Side-chain swaps in a minibinder modelled against a hydrolase

An arginine near the C-terminus of the target hydrolase places a long, positively charged side chain beside a patch of leucine, methionine and alanine. This patch, formed by two helices and the loops around them, is the site addressed by a 67-residue minibinder. All structures described here are computer models of the complex, and all binding outcomes are predictions drawn from them, not measurements.

Target sequence: MIPFKGVLFDMDGVLVDNNRFHRQAWKETAKELLGLDLSEHDLDTKVDGGRNPEIQERLTGKKPTPEEAQHLHNFKEDLYRKAAKGNMQEVAGLSAYLQLLQDAGIPYAMVTSADRVNVEFGLTELGLSHAFPLRIMGEDVQNGKPHPEPYLKGAALLGFDPRDCLVHEDAIFGVQSGVNSGATVCALSTTQTEEKLREAGAKWVVRDFLEWMREVGSQ

Starting binder sequence: GKKYLKRVVLVFFDEEGNVAIVVGHKEIKDEDDDEGEEELEEEVQKTIDEMKKKHPNIEVLIFEFED

Co-folded model of the target and the binder:
Amino acid sequence: MIPFKGVLFDMDGVLVDNNRFHRQAWKETAKELLGLDLSEHDLDTKVDGGRNPEIQERLTGKKPTPEEAQHLHNFKEDLYRKAAKGNMQEVAGLSAYLQLLQDAGIPYAMVTSADRVNVEFGLTELGLSHAFPLRIMGEDVQNGKPHPEPYLKGAALLGFDPRDCLVHEDAIFGVQSGVNSGATVCALSTTQTEEKLREAGAKWVVRDFLEWMREVGSQ
Amino acid sequence: GKKYLKRVVLVFFDEEGNVAIVVGHKEIKDEDDDEGEEELEEEVQKTIDEMKKKHPNIEVLIFEFED
Repeated sequence: MIPFKGVLFDMDGVLVDNNRFHRQAWKETAKELLGLDLSEHDLDTKVDGGRNPEIQERLTGKKPTPEEAQHLHNFKEDLYRKAAKGNMQEVAGLSAYLQLLQDAGIPYAMVTSADRVNVEFGLTELGLSHAFPLRIMGEDVQNGKPHPEPYLKGAALLGFDPRDCLVHEDAIFGVQSGVNSGATVCALSTTQTEEKLREAGAKWVVRDFLEWMREVGSQ
Repeated sequence: GKKYLKRVVLVFFDEEGNVAIVVGHKEIKDEDDDEGEEELEEEVQKTIDEMKKKHPNIEVLIFEFED
């Protein structure tokens, strides 16, 4: 039994296990443009789930100018897309889960920090261009994750109170954003450990959507 | 009572990770239509039995919905 009226999906690390490409692009970008050697801890606490200008500010300690932010964004996203092209697979069970939600009459939407270009890229690579007509993207919000605004807007797009929605997330900032909105979070352990995701407020942690369907289905 | 549509969604997993979904449905005449509900349950069980006969190690999950 799926006891939620609507479902809100992050993209990176949720629809596709692609954060290794984002992390690699960030490591190279930080080295080339910022002179920084990022550790795994830096990626975990400062990078994953964020929007690029906010990440840049966290890494440097100062807010970038619009020109600096745009330059870094273009540099990093070009690296990411080159590395990811032809190498993206959906998280196991995603297509079956989406079909289950459709058959159940449970609407869903995407809520992502990614910009329009990366959303189109990701959905095209997965063959899912028609699956997410309802979207909240990085440019659709004033305040990014962990602020609740992205998931508040996602729930509103579906026409529901966020307390009646389920959020699927993979990153600490994303889980916090969902919890801060009042939604329930089922996290995917594609990027972070179960311990960190539960500390961030996830009610469930699963490895993929096959495991999730086993958790909420009956035999 | 008022008639309603009951749907059962079966999600099958084989040992190789392949997934198949089968949807069954039945219009239930009212809350007292025990025969309608039993017919749906029998159809669902027959589908499960046939799938397990062909794929003995297959796993099935059952989801029920009402309009």

The starting binder presents three strands to the site. On strand 1, Val9 touches target Leu100, Phe13 rests on Leu210 and Met213, and Arg7 hydrogen-bonds to the backbone of Asp103 and Ala104. Strand 2 runs along target Ala96, Gln99 and Asp103. On strand 3, Phe63 and Phe65 both reach target Leu100, Ile62 makes a backbone hydrogen bond with Ser218, and Glu59 forms a salt bridge with the arginine, Arg214. Each trial is made on, and compared with, the best design so far, called the baseline. Swaps always refer to binder residues.

In trial 1, E43R/L61Y is predicted to be helpful. Binder Leu61 lies against target Met213, Arg214 and Gln219. Tyrosine gives up Met213, adds Gly217 and hydrogen-bonds to Gln219, while binder Glu59 loses its own bond to that glutamine. A ring with a polar tip plausibly suits this partly polar edge. Position 43, in the binder helix, has no lasting target contact in either form, so the tyrosine is the likelier cause, although it is not tested alone. Both swaps enter the baseline.

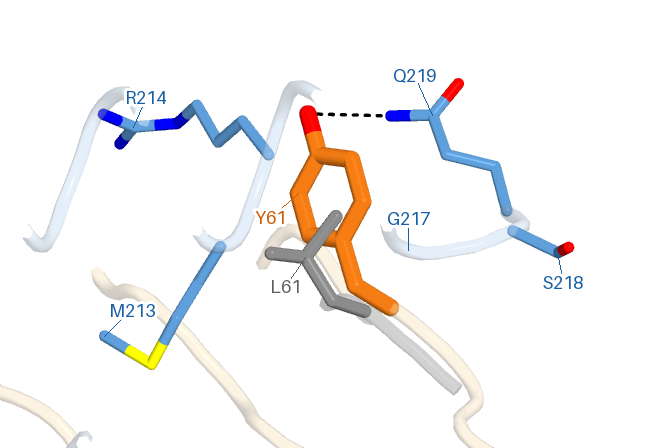
L61Y near target Met213, Arg214, Gly217 and Gln219, with the old side chain in gray, the new one in orange and target residues in blue. Throughout, dashed lines are the polar contacts of just the one model drawn; the description keeps to bonds found in a majority of the models.

Trial 2 introduces G17E, and the modelled interaction gets much stronger. Gly17, in a binder loop, only grazes target Leu210, and the glutamate finds no stable partner. The visible change is along strand 2, where binder Val22 settles onto target Ala96, Gln99 and Leu100 as Val19, Ile21 and Val23 each lose a contact. The swap may act by altering the loop and repositioning the strand, since its own contacts do not explain the gain. Glu17 is carried forward.

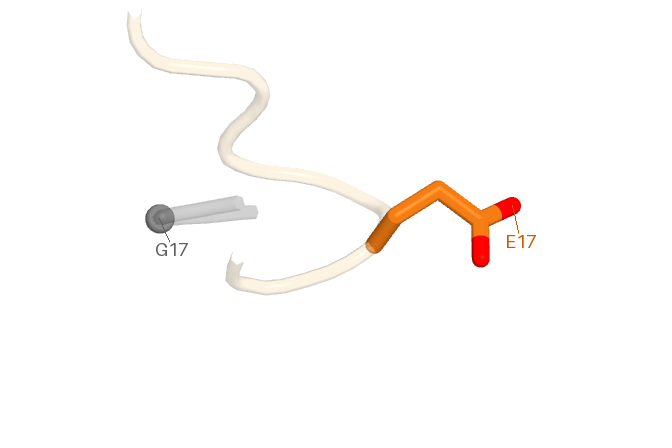
G17E, with the old binder laid onto the new pose and no target residue near enough to draw.

With A20E/G24A/E59M/Y61K in trial 3, the binder is far less likely to bind, by the model. Methionine at 59 cannot keep the salt bridge to target Arg214. Lys61 hydrogen-bonds to Ser218 and the Val216 backbone of the target, but the ring's packing against Arg214 and Gly217 is gone. On strand 2, Glu20 and Ala24 lose even the faint contacts of their predecessors. Any of these could contribute, and the baseline is unchanged.

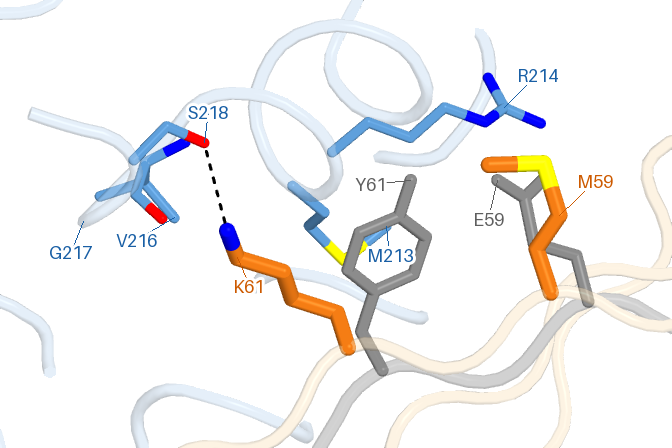
Y61K and E59M near target Arg214, Val216, Gly217 and Ser218.

G24P, in trial 4, is predicted to be severely damaging, and no reliable complex emerges. Binder Gly24 only brushes target Asp103, so there is little direct contact to lose. Proline restricts the backbone and removes an amide hydrogen, which could disrupt strand 2. The swap is dropped.

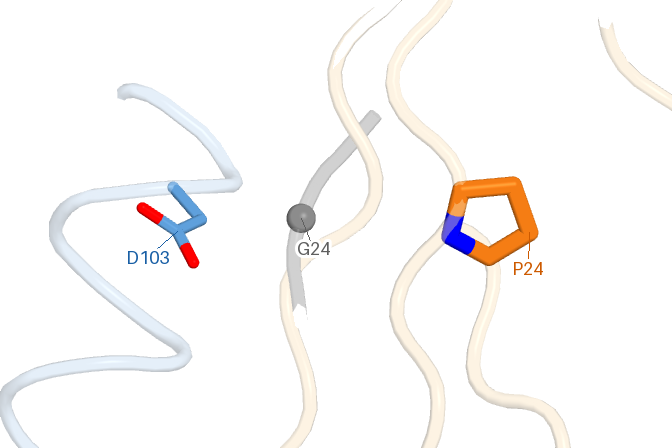
G24P laid onto the baseline pose, beside target Asp103.

Trial 5 tests V11K, which is predicted to be very harmful. In the baseline, Val11 on strand 1 sits against target Leu100, and with lysine the model cannot settle on a placement for the binder. A long, charged side chain is probably costly to bury against this nonpolar surface. Valine stays.

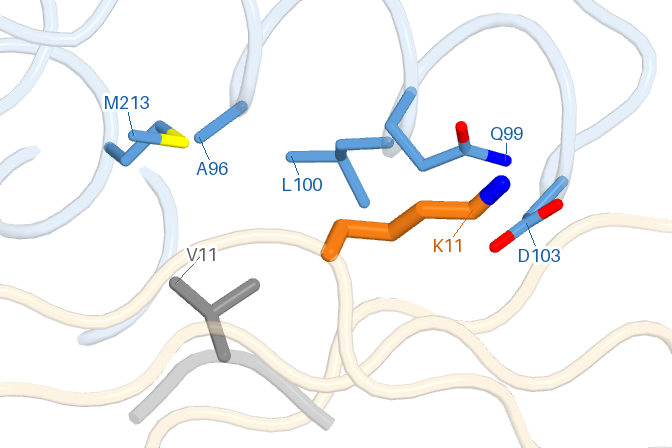
V11K laid onto the baseline pose, among target Ala96, Gln99, Leu100, Asp103 and Met213.

In trial 6, G24A alone makes the modelled interaction much weaker, again leaving the binder without a dependable pose. Alanine adds just a methyl group near target Asp103, so the problem at 24 extends beyond proline. The position may need the small size or backbone freedom of glycine, perhaps for the binder's own fold. This swap could also account for much of the loss in trial 3, and it is not kept.

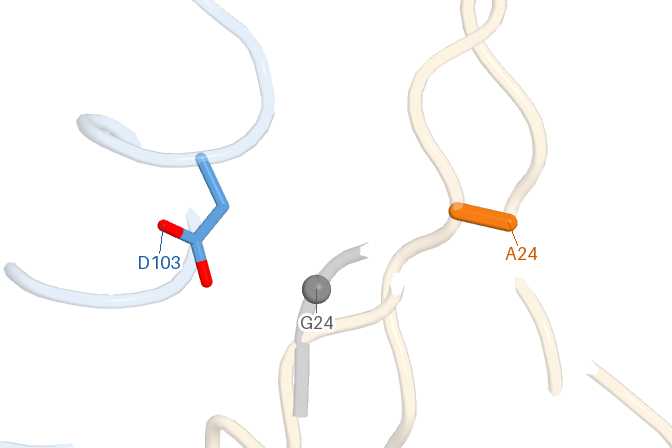
G24A laid onto the baseline pose, next to target Asp103.

The A20I/E59D pair in trial 7 is predicted to be tolerated, with essentially no change. Ile20 loses the alanine's slight contacts with target Ala96, Leu210 and Met213. The shorter Asp59 releases target Arg214 and only skims Gln219, but binder Glu17 takes over the salt bridge. Binder Val9 gains target Ala104, while Val11 and Val22 leave Leu100. These exchanges appear to cancel, and the baseline stands.

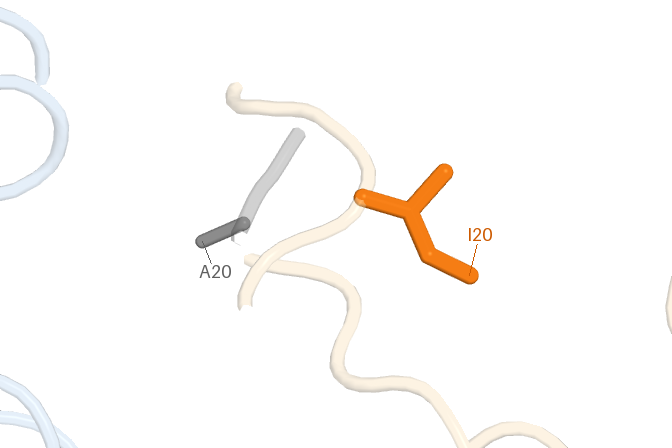
A20I, with the old binder laid onto the new pose and no target residue within drawing range.

Trial 8 combines V9M/V22M/G24H/E59Y and is predicted to be strongly damaging, with no trustworthy docked structure. Both binder valines touch target Leu100 in the baseline, and methionines there may crowd the helix and support the strands less well. Tyr59 removes the charge that pairs with target Arg214. Because Gly24 is replaced too, the loss cannot be assigned to the methionines or the tyrosine. None of the swaps is retained.

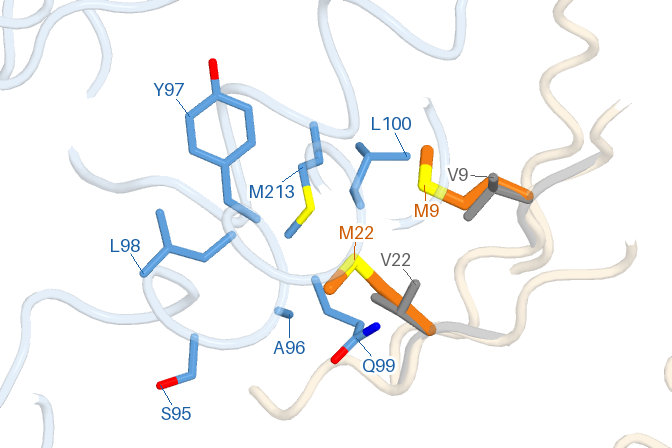
V22M and V9M laid onto the baseline pose, near target Ala96, Gln99, Leu100 and Met213.

With I21A/E27G/D33N/E59D in trial 9, the binder is more likely to bind, by the model. Positions 21, 27 and 33 have no persistent target contact before or after. As in trial 7, Asp59 leaves target Arg214 to binder Glu17, Val9 gains Ala104, and Val11 and Val22 lose Leu100. Binder Val19 also returns to target Ala96. Since much the same rearrangement gave no net gain earlier, the other swaps may help indirectly, though no single one can be credited. All four join the baseline.

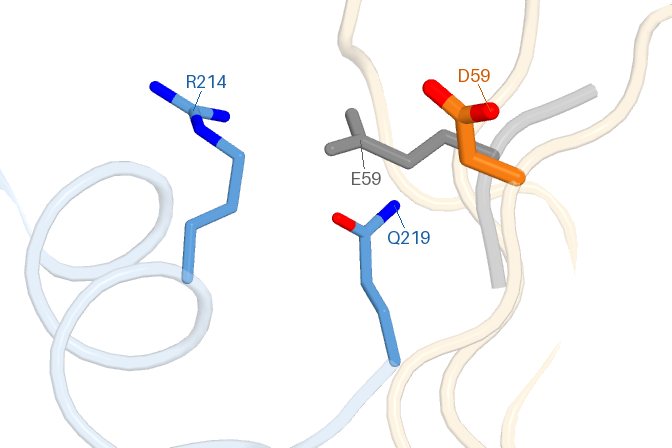
E59D near target Arg214 and Gln219.

Trial 10 makes R7K/Y61L, and the modelled interaction gets weaker. Lys7 preserves the contact with target Ala104 and adds a hydrogen bond to its backbone. Leu61 recovers target Met213 and keeps Arg214, but no longer reaches Gly217 or Gln219. Elsewhere, binder Phe13 loses Met213 and Val9 loses Ala104, and a new salt bridge from Asp59 to Arg214 does not make up the difference. Together with trial 1, this suggests that tyrosine covers the target's tail better than leucine does. The baseline is kept.

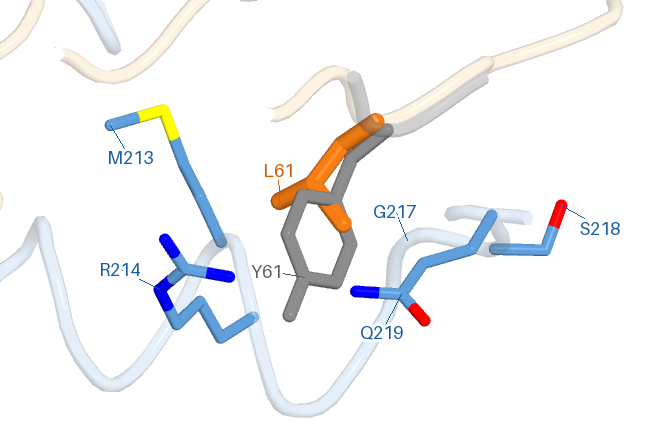
Y61L near target Met213, Arg214, Gly217 and Gln219.

R7D/F63Y, in trial 11, is predicted to be highly damaging and yields no well-defined complex. Binder Phe63 occupies a largely nonpolar hollow lined by target Ile2, Leu100, Met213, Val216 and Gly217, where an added hydroxyl might lack room or a partner. Asp7 replaces an arginine that leans on target Ala104, and may bring a negative charge close to Asp103. Either could be responsible, and both are discarded.

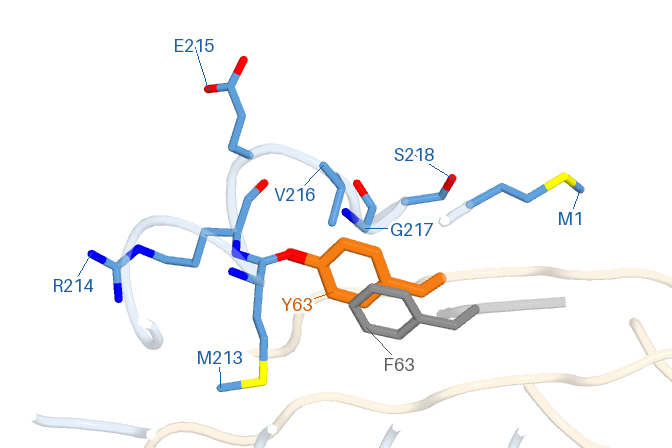
F63Y laid onto the baseline pose, near target Met213, Val216 and Gly217.

In trial 12, F13L/F63L leaves the binder much less likely to bind, by the model, and its position becomes uncertain. In the baseline, Phe13 spans target Leu210, Met213 and Arg214, while Phe63 fills the neighboring hollow. Leucine is also hydrophobic, so the result points to a need for the size or flat shape of a ring at one or both positions. The phenylalanines remain.

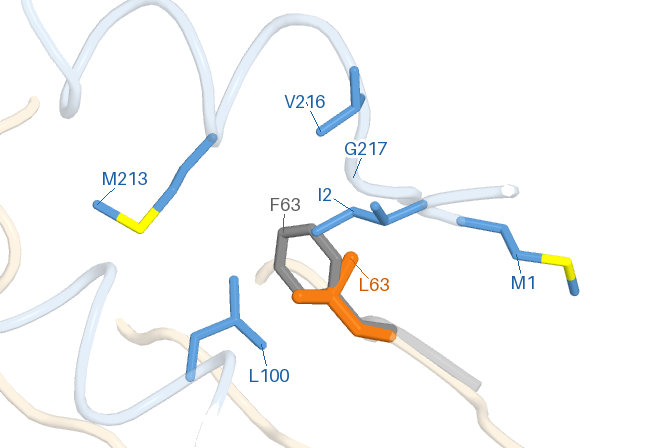
F63L laid onto the baseline pose, among target Ile2, Leu100, Met213 and Val216.

Trial 13, V22L/G24N/Y61Q/E64M, is predicted to be markedly harmful. Leu22 trades target Ala96 for Leu100, Asn24 rests against Asp103, and position 64 still only grazes Met1. Gln61 keeps Gly217 but loses Arg214 and Gln219, and binder Phe13 comes away from Leu210 and Met213. Reduced aromatic packing and another replacement of Gly24 are both plausible causes. The baseline does not change.

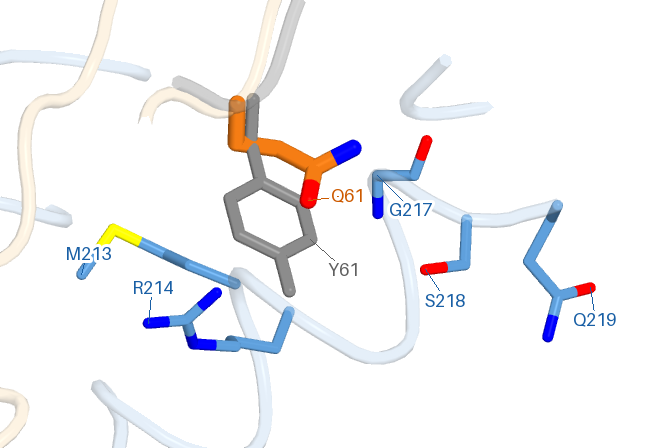
Y61Q near target Arg214, Gly217 and Gln219.

E64N, in trial 14, is predicted to be harmless but no improvement. Glutamate and asparagine alike make only glancing contact with target Met1. Although it lies between two interface phenylalanines, this position presumably points away from the site, as alternate residues of a strand do. Glu64 stays in the baseline.

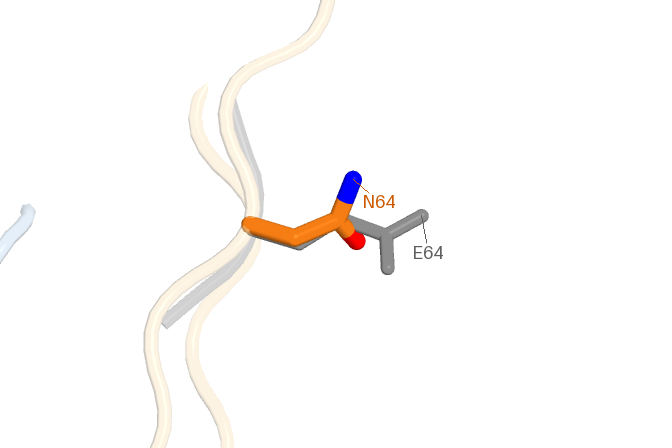
E64N, with no target residue close enough to be drawn.

With E17G/V22M/K53R/F63H in trial 15, the modelled interaction gets far weaker and no convincing pose is found. Gly17 undoes the swap from trial 2 and removes the partner of target Arg214. His63 puts a smaller, polar ring into the nonpolar hollow, and Met22 enlarges a residue lying against target Ala96 and Gln99. Lys53, in the binder helix, has no regular target contact to lose. The effects cannot be separated, and the set is dropped.

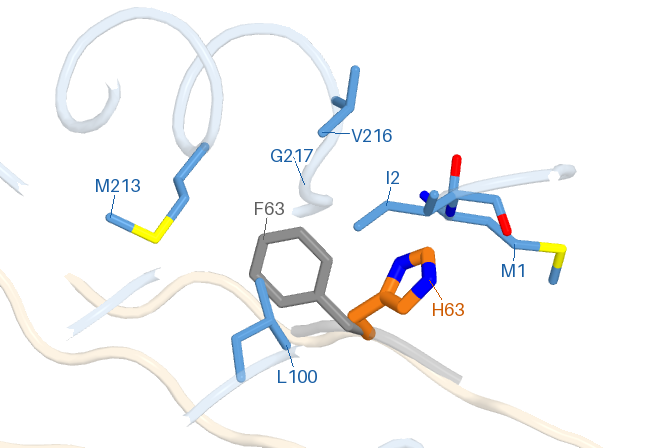
F63H laid onto the baseline pose, among target Ile2, Leu100, Met213 and Val216.

Trial 16 tests F13V/F65N, which is predicted to be very damaging. Val13 falls short of target Leu210, Met213 and Arg214, and the salt bridge from binder Glu17 also disappears. Asn65 keeps target Ile106 and hydrogen-bonds to the Ala104 backbone, but loses the phenylalanine's packing on Leu100 and Ala104. The new polar bond seems a poor exchange for so much hydrophobic contact, and neither swap is kept.

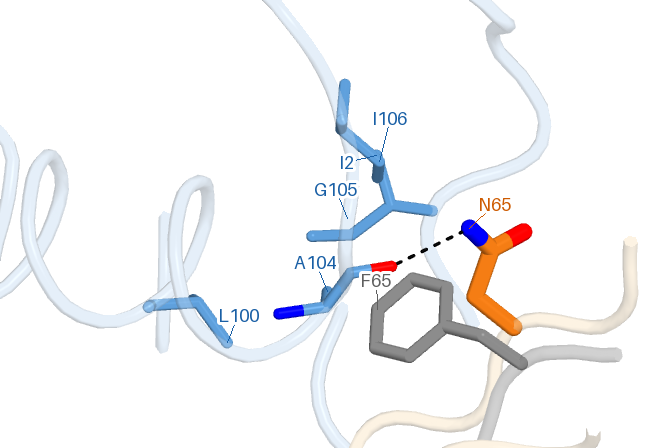
F65N near target Leu100, Ala104 and Ile106.

The best design overall is that of trial 9, which carries G17E/I21A/E27G/D33N/E43R/E59D/L61Y. Its interface is modelled with confidence, and it is predicted to be far more likely to bind than the starting design.

Final binder sequence: GKKYLKRVVLVFFDEEENVAAVVGHKGIKDEDNDEGEEELEERVQKTIDEMKKKHPNIDVYIFEFED

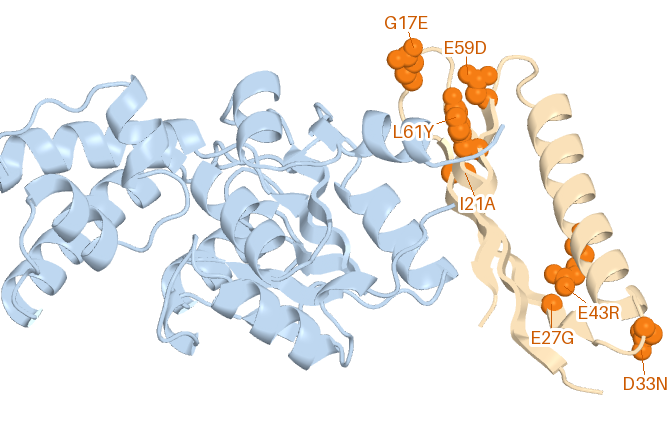
The whole final complex, with the target in pale blue, the binder in pale orange and side chains that differ from the start as orange spheres.

For this target, the predictions favor a hydrophobic sheet face laid across Leu100 and Met213. Binder Phe13 covers target Leu210 and Met213, Phe63 fills the hollow between Ile2, Leu100 and Val216, and Phe65 lies on Leu100, Ala104 and Ile106. Compact valines at binder positions 9, 11, 19 and 22 complete the face. At the edge, the models favor tyrosine at 61 against the target's tail and glutamate at 17, which pairs with Arg214 in the final design although its benefit appears before that bridge does. Binder Ile62 keeps a backbone hydrogen bond to target Ser218, while position 59 accepts either acid and 64 accepts asparagine.

The clearest things to avoid, by these predictions, are replacing binder Gly24 and putting a charge such as lysine at 11. Smaller or more polar substitutes for the phenylalanines, and larger residues at 9 and 22, also appear unfavorable, though that evidence comes only from combined swaps.